The binder covered a mostly helical face of the target, chemotaxis protein methyltransferase CheR, where hydrophobic side chains lay among acidic ones and next to a loop.

Target sequence: MSETTPLRVLLVDDNDLAAELLAEFVGIVGHQVHVAGTATEGLALATEHAPQVAIVDIILPDMDGYQLAKRLRAQFGANLLILALSGLPRNADHADDAVFDGWLEKPVDLAALESRLQQAAAERAS

Starting sequence of the 88-residue minibinder: DIRRIFKKFYKAFKEAGKPEGLNGFFMILLLKFKELKGEEKLDSEAFKEYRENKPESFKAFEEIVEENKELEELFEEIHDYIKEKFLN

Here is the predicted structure of the unmutated complex.
């Protein structure tokens, strides 16, 4: 059983139950998670907690998830891993697609998410 | 709390060599909640597509949970928690 360095994870998703279930999963696999239901709340939590990973829903009530990701990238630079959460396949033609380091298509493959977070934790420990 | 219940499901699916069962568990909880709200049924187009593309997730859930009394009871416990927290 390998030990994992805990990551600070921000989850921005306005679906109450889905967000809670995903947050519980992230916690079970060894990471600290803060959940926001809006992009505005997400930005405030990011400032307060300085996340190392942000999981950002593309569709949010107050702004487009691409816009949120751009603001997070501007604030945290390359130190923040930004993963999109979407019911649609990744659109490489979108002008802001490159802001995302990865794409989690709904329904999220939990094993893939666990592995991606473990990879991110390992990269930071080295 | 629900963290303990999730952890038992996580462990059960991992020990059986069927980690995809946790996705089945997640999807079934989401579907049951939407059904309770009257928003969608288990036969919605999106969930039919997921079943067709990831049938092993639901199969793993059924095989491990329905034959394990403790997990069946824990599933009802977390389902009741979700009803109380998100419908009340």
């Amino acid at each position: 059983m390998s030990e994992t360095t805990p990551l600070r994870v921000l989850l921005v998703d306005d679906n109450d139950l889905a967000a809670e279930l995903l947050a519980e999963f992230v916690g079970i696999v060894g990471h600290q998670v803060h959940v926001a239901g809006t992009a505005t709340e997400g930005l405030a939590l990011a400032t307060e907690h300085a996340p190392q990973v942000a999981i950002v829903d593309i569709i949010l009530p107050d702004m487009d998830g691409y816009q949120l990701a751009k603001r997070l990238r501007a604030q945290f630079g390359a130190n923040l891993l930004i993963l999109a959460l979407s019911g649609l396949p990744r659109n490489a033609d979108h002008a802001d697609d490159a802001v995302f380091d990865g794409w989690l298509e709904k329904p999220v493959d939990l094993a893939a998410l666990e592995s991606r977070l473990q990879q991110a934790a390992a990269e930071r420990a080295s | 709390d629900i963290r303990r219940i999730f952890k038992k499901f996580y462990k059960a699916f991992k020990e059986a060599g069927k980690p995809e069962g946790l996705n089945g568990f997640f999807m079934i909880l989401l579907l049951k909640f939407k059904e309770l709200k009257g928003e969608e049924k288990l036969d919605s187009e999106a969930f039919k597509e997921y079943r067709e593309n990831k049938p092993e997730s639901f199969k793993a859930f059924e095989e491990i949970v329905e034959e394990n009394k403790e997990l069946e009871e824990l599933f009802e416990e977390i389902h009741d928690y979700i009803k109380e927290k998100f419908l009340n």

Binder helix 1 lay against target E24, F25 and I28, helix 2 stretched from target L17 to the loop around P107, and helix 5 covered target D16, L17 and E20. Every structure and binding outcome here was predicted by computation, and none was measured. Each round edited the reference, the best design so far, beginning with the starting sequence.

## Round 1: positions 27 and 54

The edits were M to P at position 27, which touched target P107 from helix 2, and K to P at position 54, a loop residue without lasting contact. Predicted affinity fell sharply. No reliable bound arrangement emerged. Proline probably disrupted helix 2, although the loop edit may have contributed.

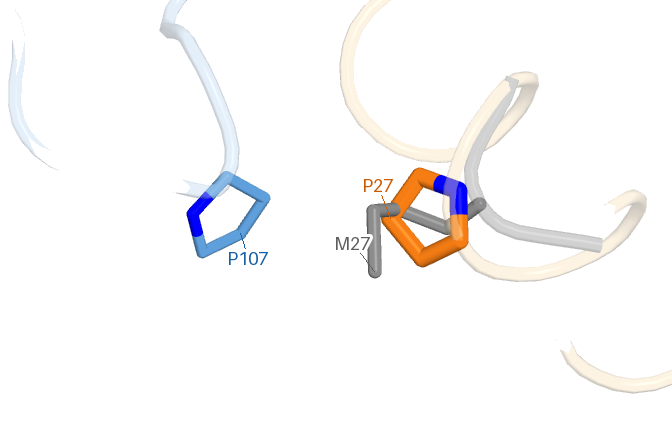
M to P at position 27 beside target P107, with the old side chain gray, the new one orange and the target blue. Throughout, dashed lines are the polar contacts of just the one model drawn; the text counts only contacts that most of the models share.

## Round 2: position 3

R to Q at position 3 replaced a helix 1 arginine that formed a salt bridge with target E24 and touched G27 and I28. The result was a poorer predicted binder. Glutamine only rested against E24, suggesting that the polar bond or the reach to I28 mattered.

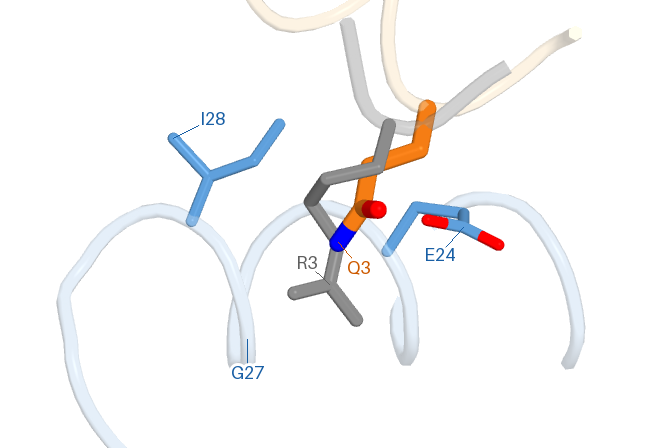
R to Q at position 3, with target E24, G27 and I28.

## Round 3: positions 10, 30 and 85

This round combined Y to R at position 10, L to R at position 30 and K to I at position 85. The tyrosine had touched target F25, I28 and V29 and hydrogen-bonded to E114, the leucine had covered target L17, A18 and L21, and the lysine had paired with target E20. The modelled interaction became far weaker. The binder could not be placed confidently, plausibly because two new charges faced hydrophobic surface.

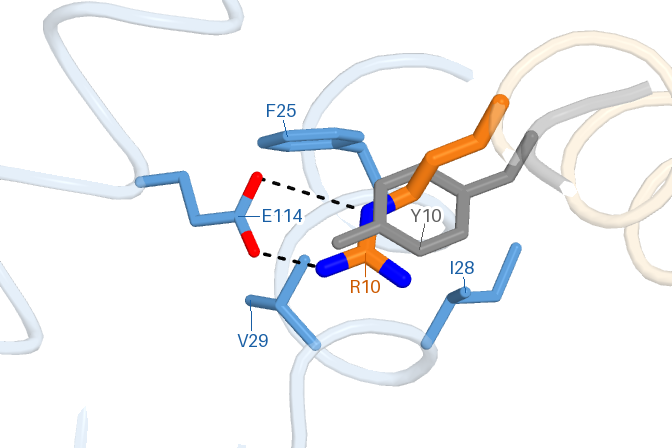
Y to R at position 10, with target F25, I28, V29 and E114.

## Round 4: position 6

F to L at position 6 shrank a helix 1 side chain lying against target L21, E24 and I28. Predicted affinity rose, and this design became the reference. Leucine kept the first two contacts, while binder K7 picked up I28. The smaller residue may have fitted more comfortably, though the contacts alone did not explain the gain.

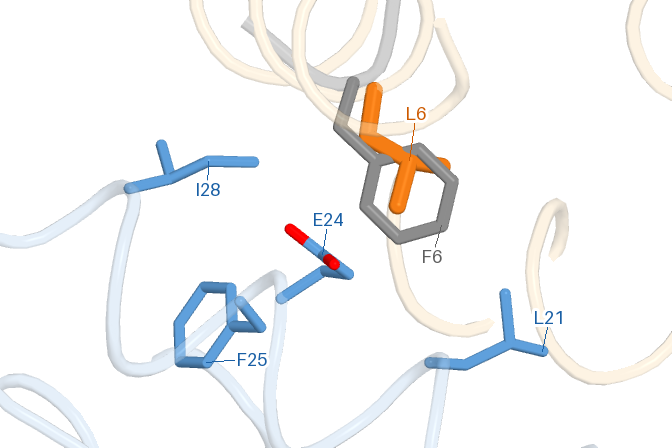
F to L at position 6, with target L21, E24, F25 and I28.

## Round 5: positions 26 and 30

Helix 2 received F to L at position 26, which touched target L21, F25 and L110, and L to A at position 30, which touched target L17, A18 and L21. The pair was predicted to be strongly deleterious. The new leucine kept only L110 and the alanine grazed L17, probably leaving the hydrophobic centre underfilled.

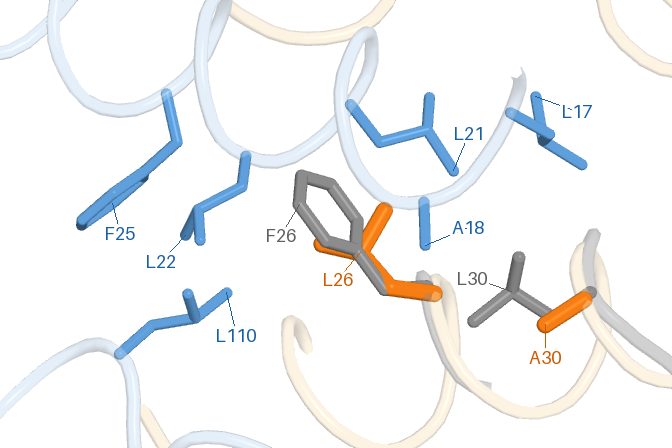
F to L at position 26 and L to A at position 30, with target L17, L21, F25 and L110.

## Round 6: positions 10 and 86

Y to N at position 10 removed the ring contacting target F25, I28, V29 and E114, and F to R at position 86 removed the one covering target D16, L17 and E20. Predicted affinity fell. Asparagine merely brushed target F25 and I28, and arginine found no stable partner, so lost packing at either end could account for it.

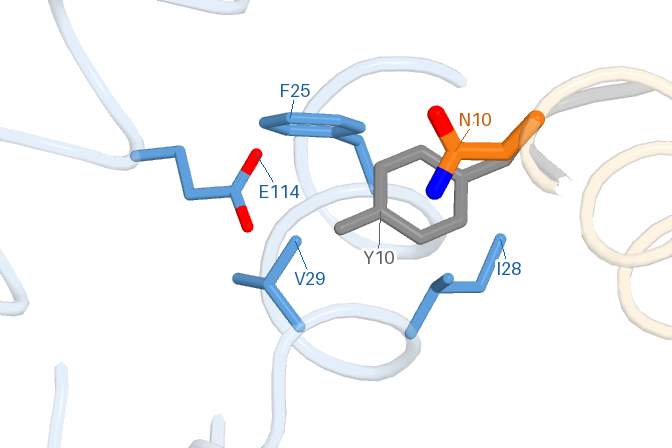
Y to N at position 10, with target F25, I28, V29 and E114.

## Round 7: position 3

R to H at position 3 replaced the arginine paired with target E24. The edit was predicted to be neutral, and the reference kept arginine. Unlike glutamine, histidine hydrogen-bonded to E24 and still touched target I28, which apparently made up for the salt bridge.

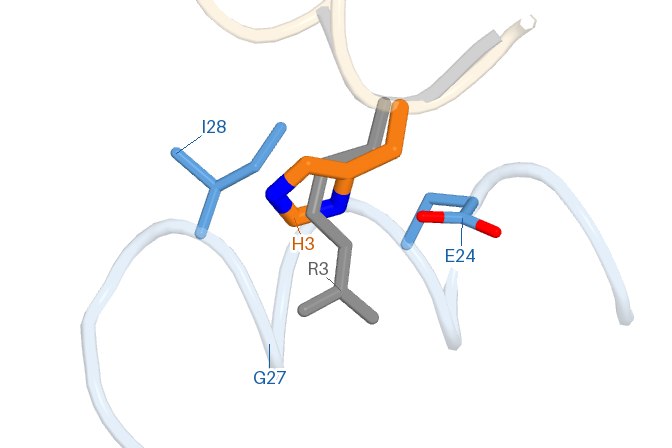
R to H at position 3, with target E24, G27 and I28.

## Round 8: positions 5 and 22

I to L at position 5, which had no regular target contact, accompanied L to M at position 22, which touched target F25 and L110 from helix 2. This gave a better predicted binder, and both edits were carried forward. Neither position changed partners, and binder L6 lost target L21, so the contacts left the improvement unexplained.

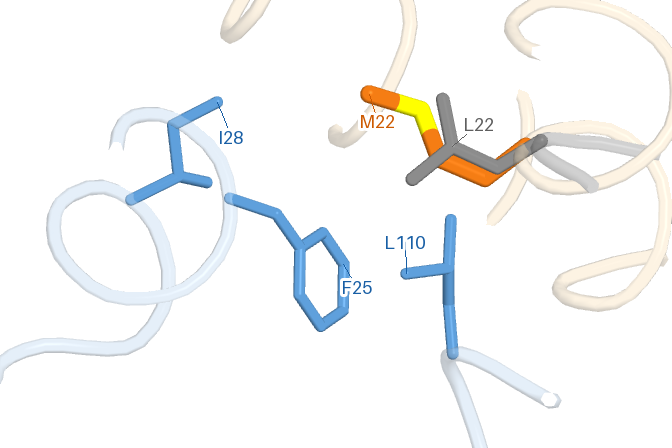
L to M at position 22, with target F25, I28 and L110.

## Round 9: positions 26 and 85

F to W at position 26 enlarged the ring against target L21, F25 and L110, while K to N at position 85 replaced a salt-bridge partner of target E20. The modelled interaction weakened greatly. Tryptophan lost target F25, asparagine lost E20, and binder L30 slipped off L21. Crowding, the missing charge or both may have been responsible.

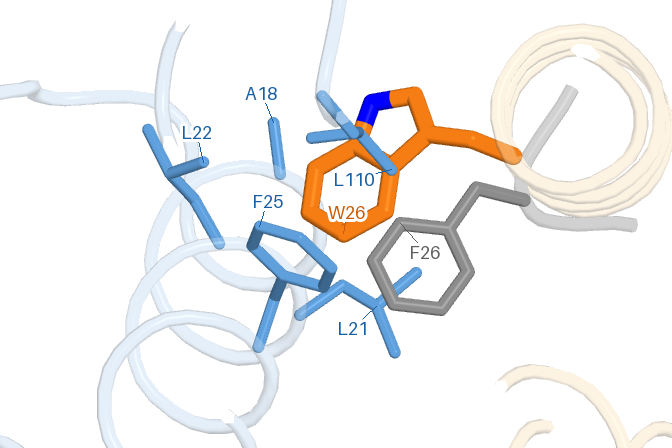
F to W at position 26, with target L21, F25 and L110.

## Round 10: position 81

In helix 5, Y to H at position 81 replaced a tyrosine hydrogen-bonded to target E20. The edit was expected to reduce affinity. Histidine made no persistent contact, probably because it was too short to reach the carboxylate.

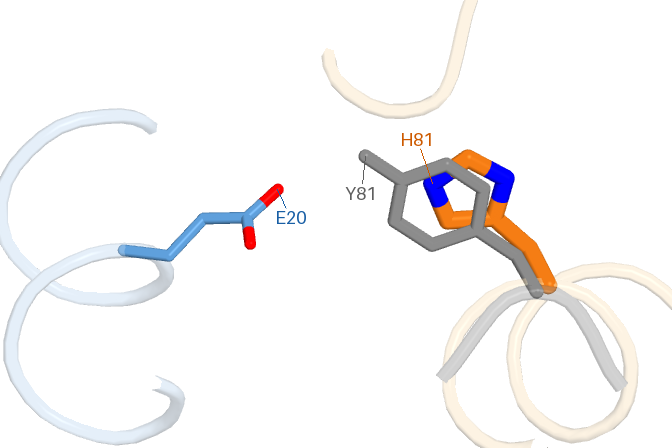
Y to H at position 81, with target E20.

## Round 11: positions 3, 22 and 30

The edits were R to K at position 3, M to Q at position 22 and L to N at position 30. On the target, arginine had contacted E24, G27 and I28, methionine F25 and L110, and leucine L17, A18 and L21. Predicted affinity dropped steeply. Lysine touched E24 without a salt bridge, glutamine kept only L110, and asparagine skimmed A18 and L21. The polar amides probably suited this oily surface poorly, though no edit was isolated.

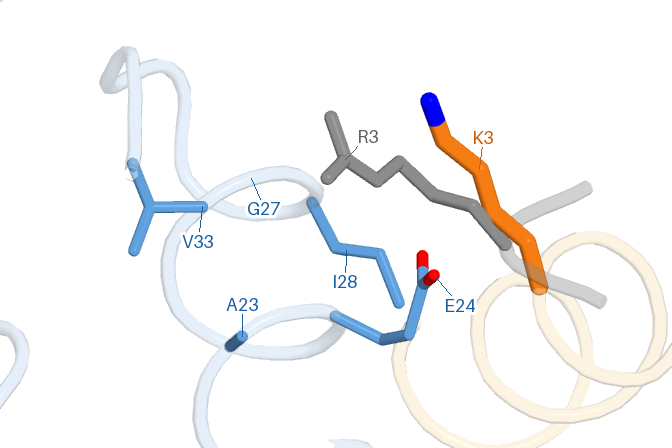
R to K at position 3, with target E24, G27 and I28.

## Round 12: position 32

K to R at position 32 altered a helix 2 residue with no sustained target contact. Predicted affinity was essentially unchanged, and the reference stayed. Arginine also made no contact, consistent with a charge-preserving swap outside the interface.

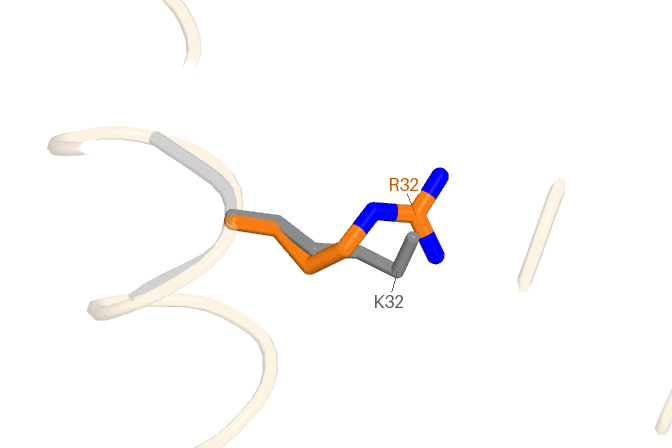
K to R at position 32, with no target residue near enough to draw.

## Round 13: positions 29 and 86

L to E at position 29, which touched target L21, came with F to M at position 86, which covered target D16, L17 and E20. The design was a much poorer predicted binder. Glutamate lost L21 and methionine lost E20. A negative charge likely sat badly by a hydrophobic patch ringed with acids, but losing the aromatic ring may also have counted.

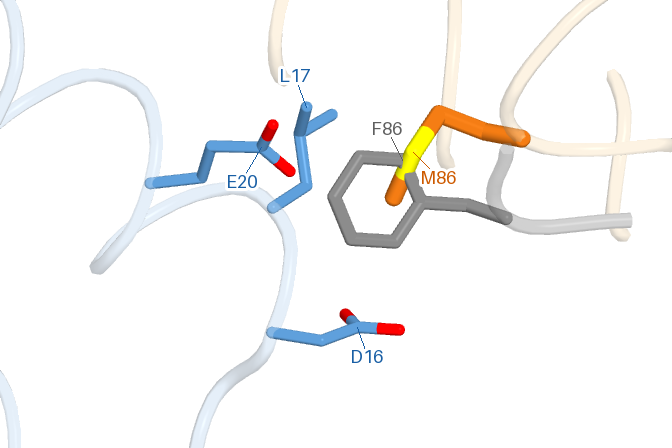
F to M at position 86, with target D16, L17 and E20.

## Round 14: positions 25, 54 and 86

F to L at position 25 and K to Y at position 54 changed binder residues without stable target contacts. F to Y at position 86 added a hydroxyl to the ring over target D16, L17 and E20. The modelled interaction got stronger, and all three edits entered the reference. Binder Y86 kept that packing and hydrogen-bonded to E20 and the D16 backbone, binder Y54 reached target P107, and binder L25 stayed out of contact. Either tyrosine could have helped, even as binder M22 lost its contacts.

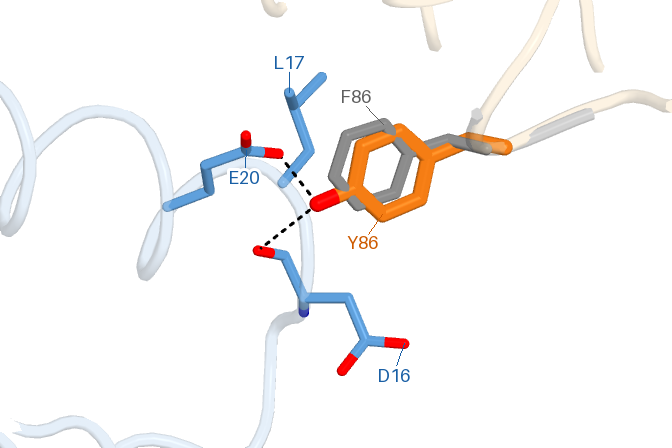
F to Y at position 86, with target D16, L17 and E20.

## Round 15: position 26

F to Y at position 26 added a hydroxyl to the ring against target L21, F25 and L110. This was predicted to be deleterious. The ring lost target F25, binder K14 lost its salt bridge to target E114, and binder N23 traded a hydrogen bond with the target V108 backbone for one with D109. The hydrophobic site seemed to accommodate the hydroxyl poorly.

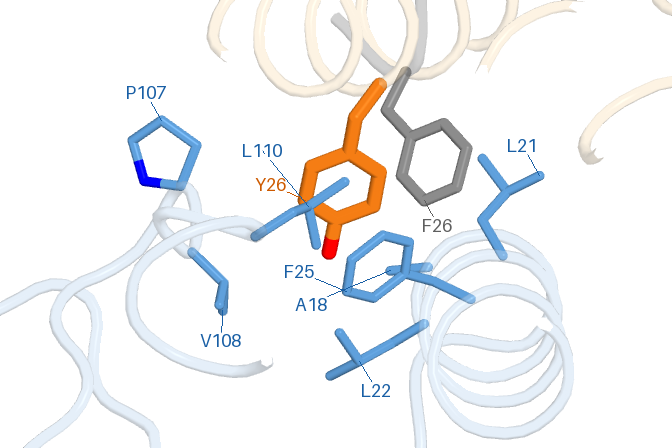
F to Y at position 26, with target L21, F25, V108 and L110.

## Round 16: positions 33, 82 and 86

F to M at position 33 and I to V at position 82 changed two residues touching target L17. Y to L at position 86 replaced the tyrosine bonded to target D16 and E20. Together they were expected to reduce affinity. All three still touched L17, but leucine lost D16 and E20, a plausible though unisolated cause.

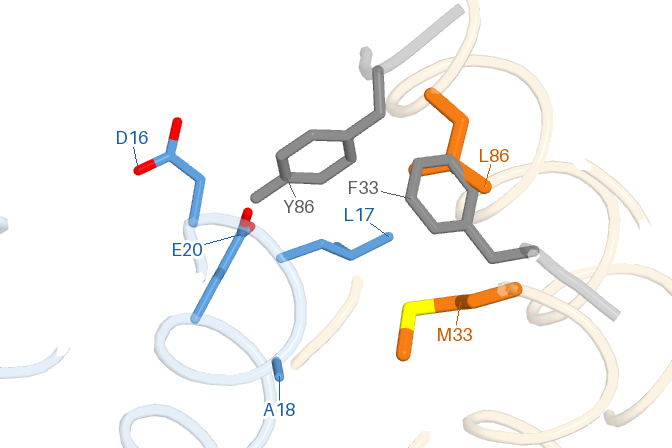
Y to L at position 86 and F to M at position 33, with target D16, L17, A18 and E20.

## The resulting design

The round 14 design was the best overall, a far better predicted binder than the start, with a confidently modelled interface. Its edited residues were L5, L6, M22, L25, Y54 and Y86.

Final sequence: DIRRLLKKFYKAFKEAGKPEGMNGLFMILLLKFKELKGEEKLDSEAFKEYRENYPESFKAFEEIVEENKELEELFEEIHDYIKEKYLN

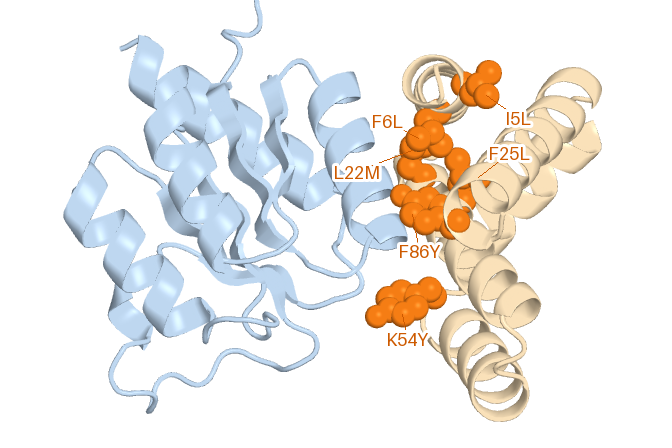
The final complex, with the target pale blue, the binder pale orange and side chains that differ from the start as orange spheres.

## What the predictions favored

At the centre, the predictions favored hydrophobic helix 2 residues, binder F26, L29 and L30, over target L17, L21, F25 and L110. Phenylalanine outperformed tyrosine at position 26, and designs with leucine or tryptophan there fared much worse, though those carried other edits. Nearby, binder position 6 preferred leucine to phenylalanine.

At the acidic rim, they favored side chains that both packed and made polar bonds: binder R3 or H3 at target E24, and binder Y81 at target E20. Combined edits gave less direct support for binder Y10 at target E114, binder K85 and Y86 at target E20, and binder Y54 at target P107.

The predictions argued against proline in helix 2, against small, polar or charged residues in the hydrophobic centre, and against rim side chains too short to bond with the target's glutamates.